# Reading a minibinder interface on a Halovivax DUF7344 protein

The surface this binder covers is mostly helical: a patch of aromatic and methionine side chains, flanked by acidic residues and a loop with exposed backbone. It belongs to a DUF7344 domain-containing protein from Halovivax. Every structure and binding verdict here is a prediction from a modeled interface, not a measurement.

Target sequence: MEWHRFETTLARQQFAGDESIPSDVFDILSSEDARYTVYALAHDPDQTLSQLADFVVGFTAMRSGTITTPADHENVRIRLHHAVLPKLDAAGYVTYDRSSRTIEAAPRHDTVNAALGLAR

The starting design, an 89-residue minibinder: MRRRLSLEEKRRSYERSVENVVRYIAGLVRSGEISEEEAERRLEKLAEYRVLFLAFMEGRPASREYVREEGRRTYSARLIRRLERALRR

The predicted pose of the binder on its target:
Amino acid sequence: MEWHRFETTLARQQFAGDESIPSDVFDILSSEDARYTVYALAHDPDQTLSQLADFVVGFTAMRSGTITTPADHENVRIRLHHAVLPKLDAAGYVTYDRSSRTIEAAPRHDTVNAALGLAR
Amino acid sequence: MRRRLSLEEKRRSYERSVENVVRYIAGLVRSGEISEEEAERRLEKLAEYRVLFLAFMEGRPASREYVREEGRRTYSARLIRRLERALRR
Repeated sequence: MEWHRFETTLARQQFAGDESIPSDVFDILSSEDARYTVYALAHDPDQTLSQLADFVVGFTAMRSGTITTPADHENVRIRLHHAVLPKLDAAGYVTYDRSSRTIEAAPRHDTVNAALGLAR
Repeated sequence: MRRRLSLEEKRRSYERSVENVVRYIAGLVRSGEISEEEAERRLEKLAEYRVLFLAFMEGRPASREYVREEGRRTYSARLIRRLERALRR
């Protein structure tokens, strides 16, 4: 499955010291929110913050076996808006417009996804 | 140490979370925070995410086109009916 292969590839790159993937990408993708974000953008590279949060909440619930609440949805939005998306933006992976709350793929998005074997 | 969840437990948890997202979106419509049109767009996307989740759980690849078409065909109408019920209260 694509997500399993993504995590396996990332672990190998980190362990093998592959210079084709910058070390800041490994740091960013160490968080589950960031990994779910990358997976979602690989399938739909143009989203709003709200659409992305709808996705991330579902995967978080799946992994933990919990049932999400409106508070969980707002917590995900807060983490994406204040931490995850700014870090991905600074790394050149996305362009996040804070005023319109929209996300677009940036040049590094396609290159990193191809290197990690994610489907577009 | 985290307990390993069964596939069925993960699926049930995900389905319940989708229901809660629908109710959350309905609340935004009732408060006037978003329009019904915006709610429908989010539900269409949520239906696509559900297809993507099921493909992930089954270990199948899912193309972007398949996800979009299957979401539209099989899941979005169900979520829209849930929105309509939630808006009536």

Each mutant is built on the best design so far, the template, and compared with it.

## The binder's first helix

K10Q replaces a binder lysine that rests against the target's Met62. The predicted verdict is a gain, and K10Q enters the template. Gln10 keeps the Met62 contact, and a neutral side chain may suit that greasy neighbor better. Other contacts come and go, though, so the cause is uncertain.

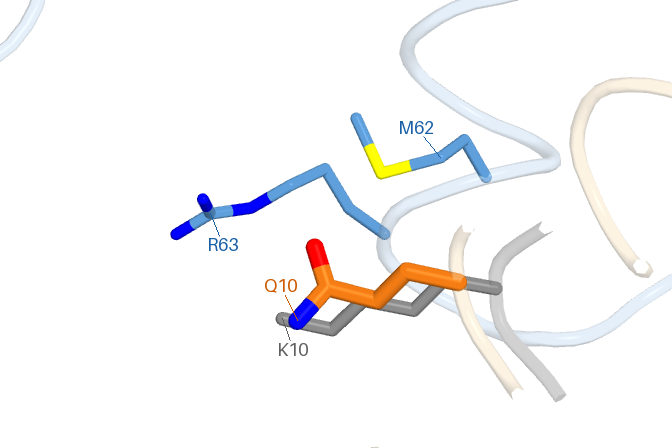
K10Q near target Met62 and Arg63, with the old side chain gray, the new one orange and target residues blue. These views use one predicted model apiece and draw its polar contacts as dashes; some don't hold up in repeat predictions, and the text doesn't count them.

V21I changes a valine that lies against the target's Asp54. This binder is predicted to bind more strongly than the template, so the mutation stays. Ile21 still touches Asp54 and also reaches target His73, suggesting that the extra carbon fills spare room.

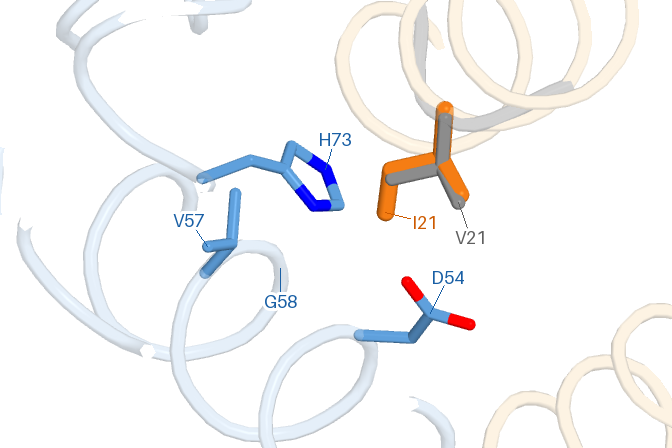
V21I with target Asp54, Val57, Gly58 and His73.

## Asp44, the aromatic patch and the Thr68 loop

K45H, in the binder's second helix, swaps out a lysine that forms a salt bridge with target Asp44 and leans on Gln51. Predicted binding drops sharply. His45 hydrogen-bonds to Asp44 and touches Gln47 and Gln51, but histidine is shorter and mostly uncharged, probably a poor substitute beside an acid.

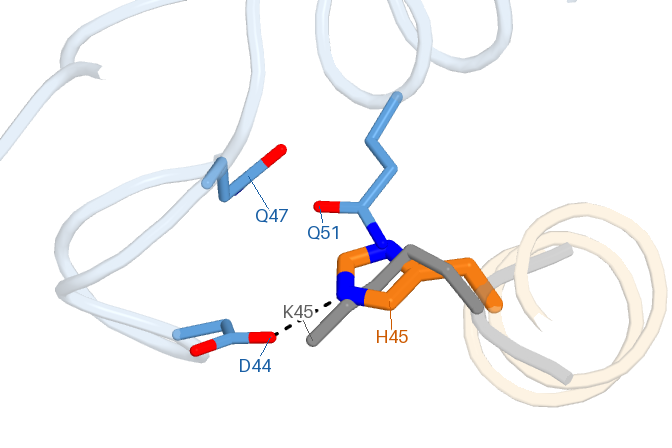
K45H with target Asp44, Gln47 and Gln51.

N20D+F56Y alters an asparagine that grazes target Ile67 and Thr68, and a phenylalanine nestled against Trp3, Phe59 and Met62. The thing to know about this pair is that it greatly weakens the predicted interaction. The model finds no reliable placement for the binder, so contacts cannot tell us which mutation matters.

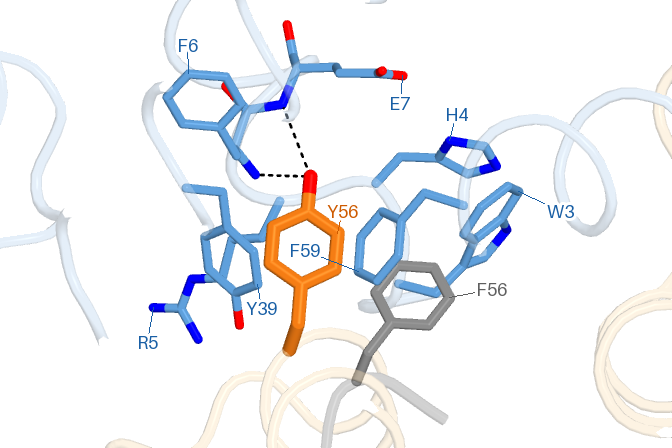
F56Y from N20D+F56Y, with target Trp3, His4, Arg5, Phe6, Glu7, Tyr39 and Phe59.

F56Y alone adds a hydroxyl to that same ring beside target Trp3, Phe59 and Met62. The computed verdict is a loss. Tyr56 retains only Phe59, perhaps because the polar group is awkward to accommodate in this pose.

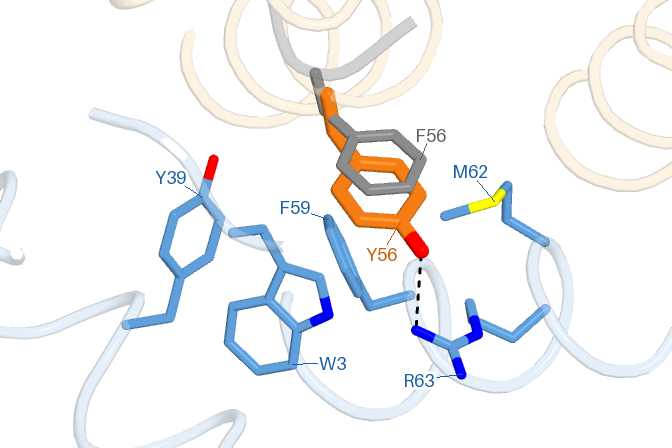
F56Y with target Trp3, Tyr39, Phe59, Met62 and Arg63.

I21N+K45F replaces the isoleucine touching target Asp54 and His73, along with the lysine paired with Asp44. This mutant is expected to bind far more weakly than the template. No dependable pose emerges. Losing a nonpolar contact and losing a positive charge are both plausible causes, and they cannot be separated here.

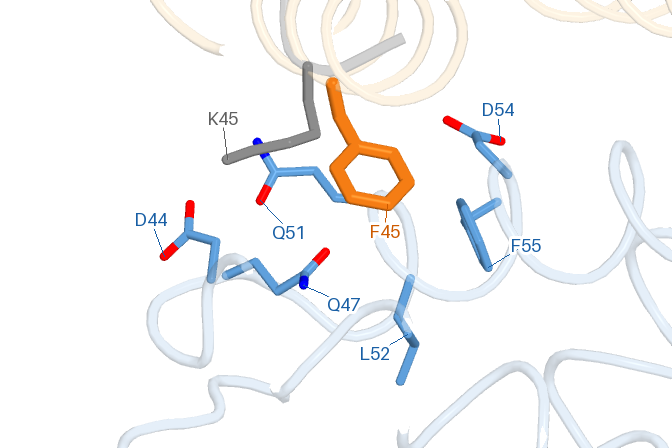
K45F, with the mutant laid onto the earlier design's pose, near target Asp44, Gln47, Gln51, Leu52, Asp54 and Phe55.

S13A+F56Y removes a serine's hydrogen bond to the backbone of target Ala61 and again changes the ring at the Trp3 patch. Predicted binding is essentially unchanged, and the template stands. Ala13 only brushes the target, while Tyr56 now packs against Trp3 and Met62 and hydrogen-bonds to Arg63. Tyrosine seems tolerable when its hydroxyl finds a partner, though how S13A would allow that is unclear.

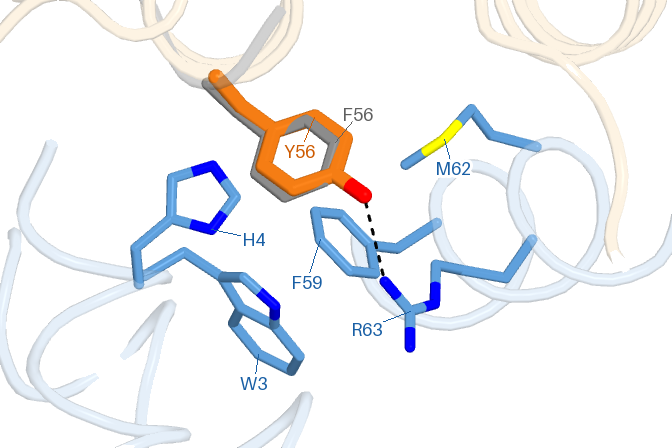
F56Y from S13A+F56Y, with target Trp3, His4, Phe59, Met62 and Arg63.

N20D by itself puts a charge on the residue skimming target Ile67 and Thr68. In the model, it weakens the interaction severely. Asp20 actually gains a hydrogen bond to the Thr68 backbone, while binder Phe56 trades Met62 for Tyr39. These contacts do not explain so large a loss, although stripping water from a carboxylate may cost something in this setting.

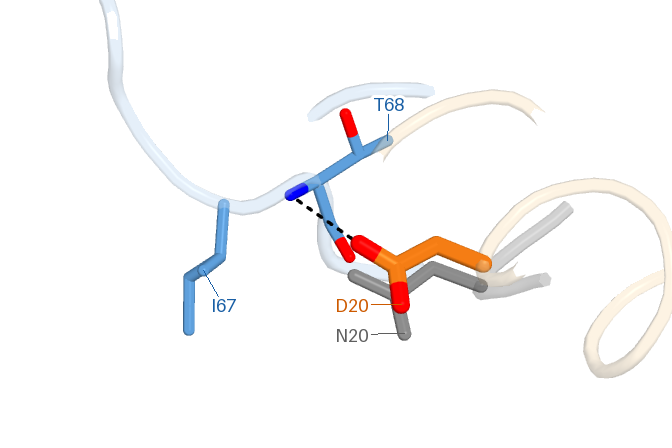
N20D with target Ile67 and Thr68.

## The second helix and the loop beyond it

L52I reshapes a binder leucine that sits against target His43. The prediction comes out as a loss. Ile52 touches Tyr39 and Phe55 as well as His43, but binder Ile21 loses Asp54. Branching closer to the backbone may nudge the helices out of position; a wider set of contacts need not mean a better fit.

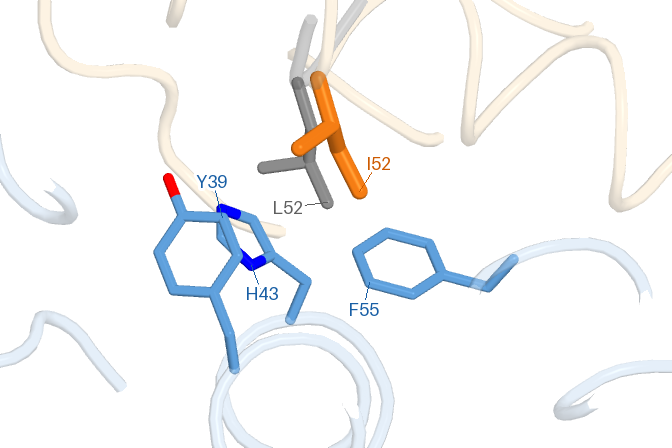
L52I with target Tyr39, His43 and Phe55.

A62I enlarges a binder loop alanine that makes glancing contact with target Glu2 and His43. This binder is modeled as binding more weakly than the template. Ile62 finds no lasting partner, so the added bulk apparently buys nothing and may disturb the loop.

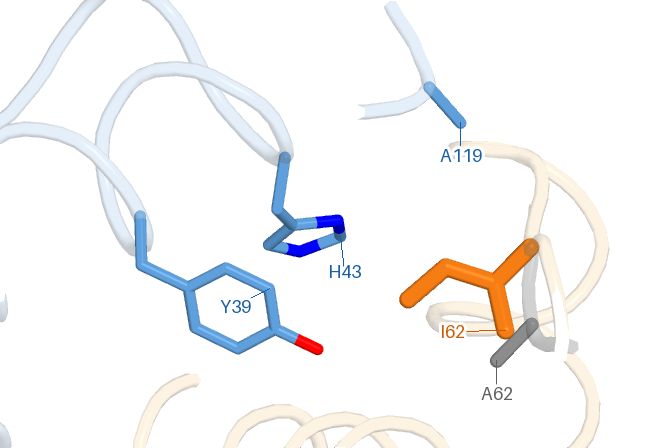
A62I with target Tyr39, His43 and Ala119.

P61V replaces the neighboring proline, which rests on target Met1. Computed binding is reduced. Val61 holds no stable contact, and binder Phe56 slips off Met62. Proline's rigid ring may help keep this loop and the adjoining helix in place.

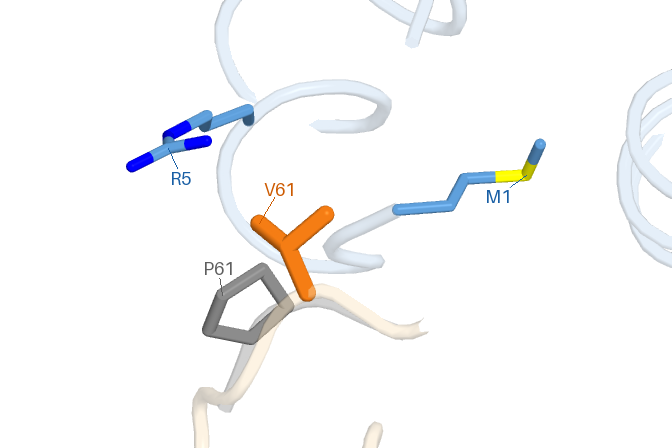
P61V with target Met1 and Arg5.

Y49V shrinks a binder tyrosine that hydrogen-bonds to target Gln47 and packs against Phe55. The main point is that it greatly weakens the predicted interaction. Val49 still touches Phe55, but the hydrogen bond is gone. The site probably needs tyrosine's reach, with a ring for the nonpolar surface and a hydroxyl for the polar edge.

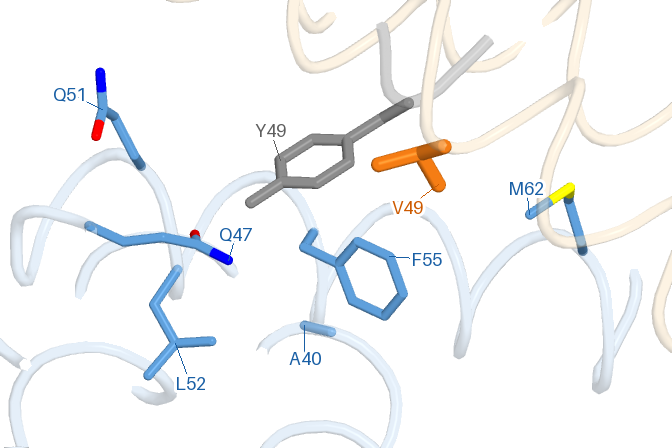
Y49V with target Ala40, Gln47, Gln51, Leu52, Phe55 and Met62.

R60N changes a binder loop arginine that scarcely reaches target Met1. The predicted verdict is neutral, and the mutation is not kept. Asn60 has no persistent contact, and gains and losses elsewhere seem to balance, as might be expected at the fringe of an interface.

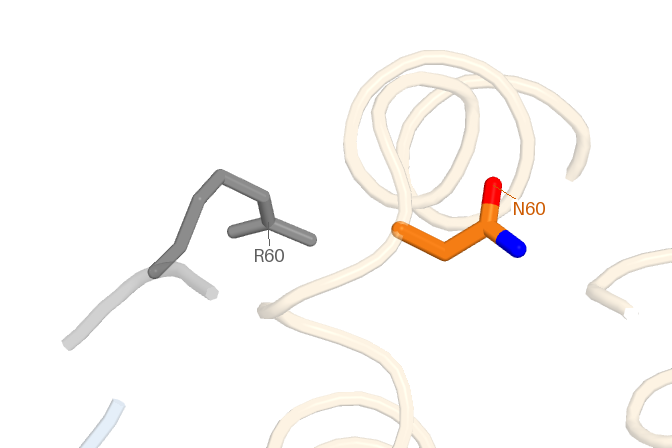
R60N, with the old binder laid onto the new pose and no target residue near enough to draw.

## Across both helices

Y24W+K45R changes a binder tyrosine lying on target Pro70 and His73, plus the lysine bridging to Asp44. This mutant is predicted to bind much more weakly than the template. It has no trustworthy pose to inspect. Arginine preserves the charge, so either its different shape, the larger tryptophan or both may be responsible.

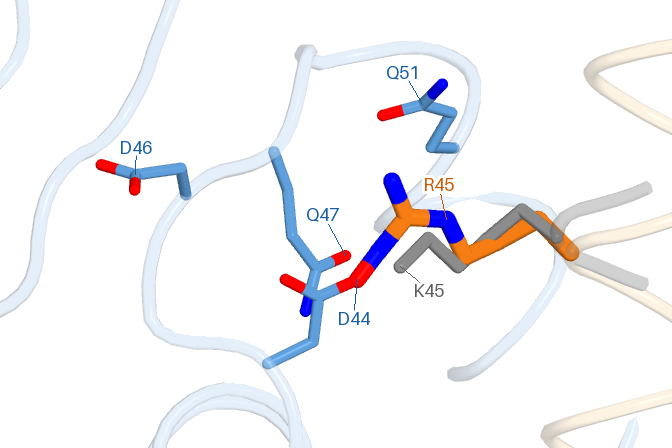
K45R from Y24W+K45R, with target Asp44, Asp46, Gln47 and Gln51.

F53V+L54M replaces a phenylalanine touching target Met62 and a leucine with no regular target contact. Predicted binding improves, and both mutations join the template. Val53 meets Phe55, Phe59 and Met62, while Met54 makes no steady contact. Binder Ser17 gains a hydrogen bond to the Thr68 backbone, though Ile21 loses His73. The smaller valine may let the helix settle more snugly, but neither mutation is tested alone.

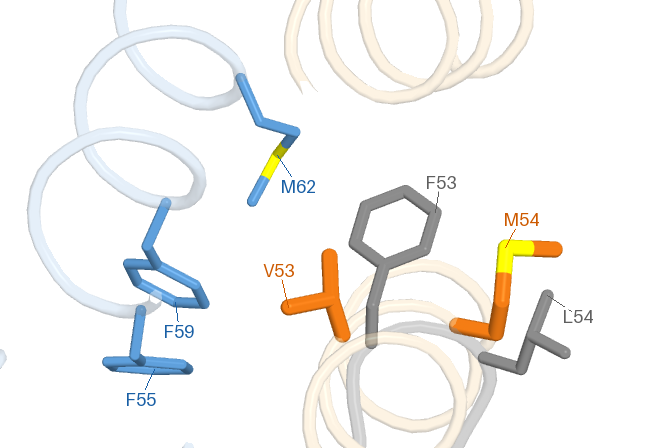
F53V+L54M with target Phe55, Phe59 and Met62.

S17A+N20D alters a serine and an asparagine that both now hydrogen-bond to the backbone of target Thr68. The pair leaves the modeled interaction about where it was and is not adopted. Ala17 makes only light contact, while Asp20 hydrogen-bonds to Thr68. The earlier cost of N20D evidently depends on context, but both position 17 and the template differ here, so the reason is unresolved.

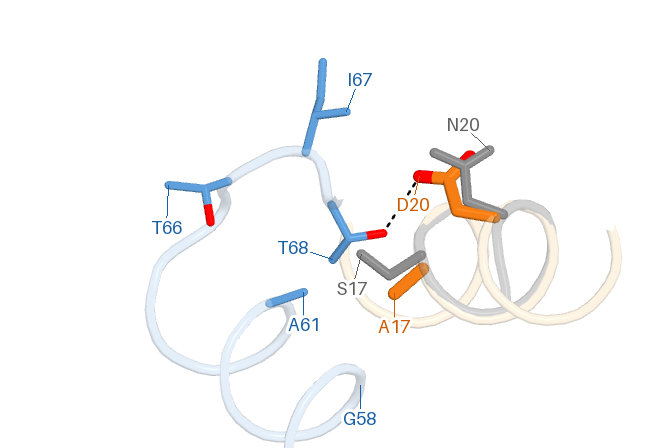
S17A+N20D with target Gly58, Ala61, Thr66, Ile67 and Thr68.

## The whole interface

The best design carries K10Q+V21I+F53V+L54M. It is predicted to bind far better than the starting design, and its interface is modeled with confidence.

Final sequence: MRRRLSLEEQRRSYERSVENIVRYIAGLVRSGEISEEEAERRLEKLAEYRVLVMAFMEGRPASREYVREEGRRTYSARLIRRLERALRR

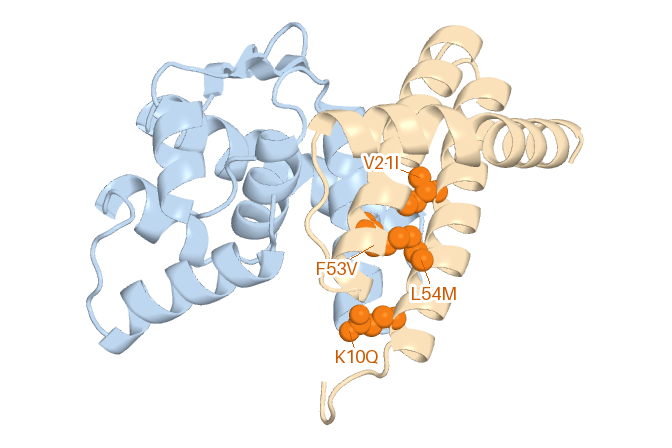
The final complex, with the target pale blue, the binder pale orange and side chains that differ from the start as orange spheres.

The predictions favor a closely fitted nonpolar center. Binder Phe56 covers the target's Trp3, Phe59 and Met62, with Val53 beside it (adopted together with Met54) and Leu52 against Tyr39 and His43. Binder Tyr49 spans target Phe55 and Gln47, a job that appears to need a long aromatic side chain with a polar tip.

Around that center, the model favors positive charge facing the target's acids. Binder Lys45 pairs with Asp44, as do Arg64 and Arg68 in the final design, and the untested Arg42 pairs with Asp54. Every mutant lacking Lys45 fares much worse, though only histidine is tried alone. Along the first helix, the predictions prefer neutral Gln10 by target Met62 and the larger Ile21 by Asp54 and Val57, while binder Ser17 and Asn20 hydrogen-bond to the Thr68 backbone.

They argue against shrinking binder Tyr49, swapping Leu52 for isoleucine, or putting branched nonpolar residues in place of loop residues Pro61 and Ala62. Aspartate at binder position 20 and tyrosine at 56 are also best avoided: each lowers predicted binding alone, and at best breaks even in combination.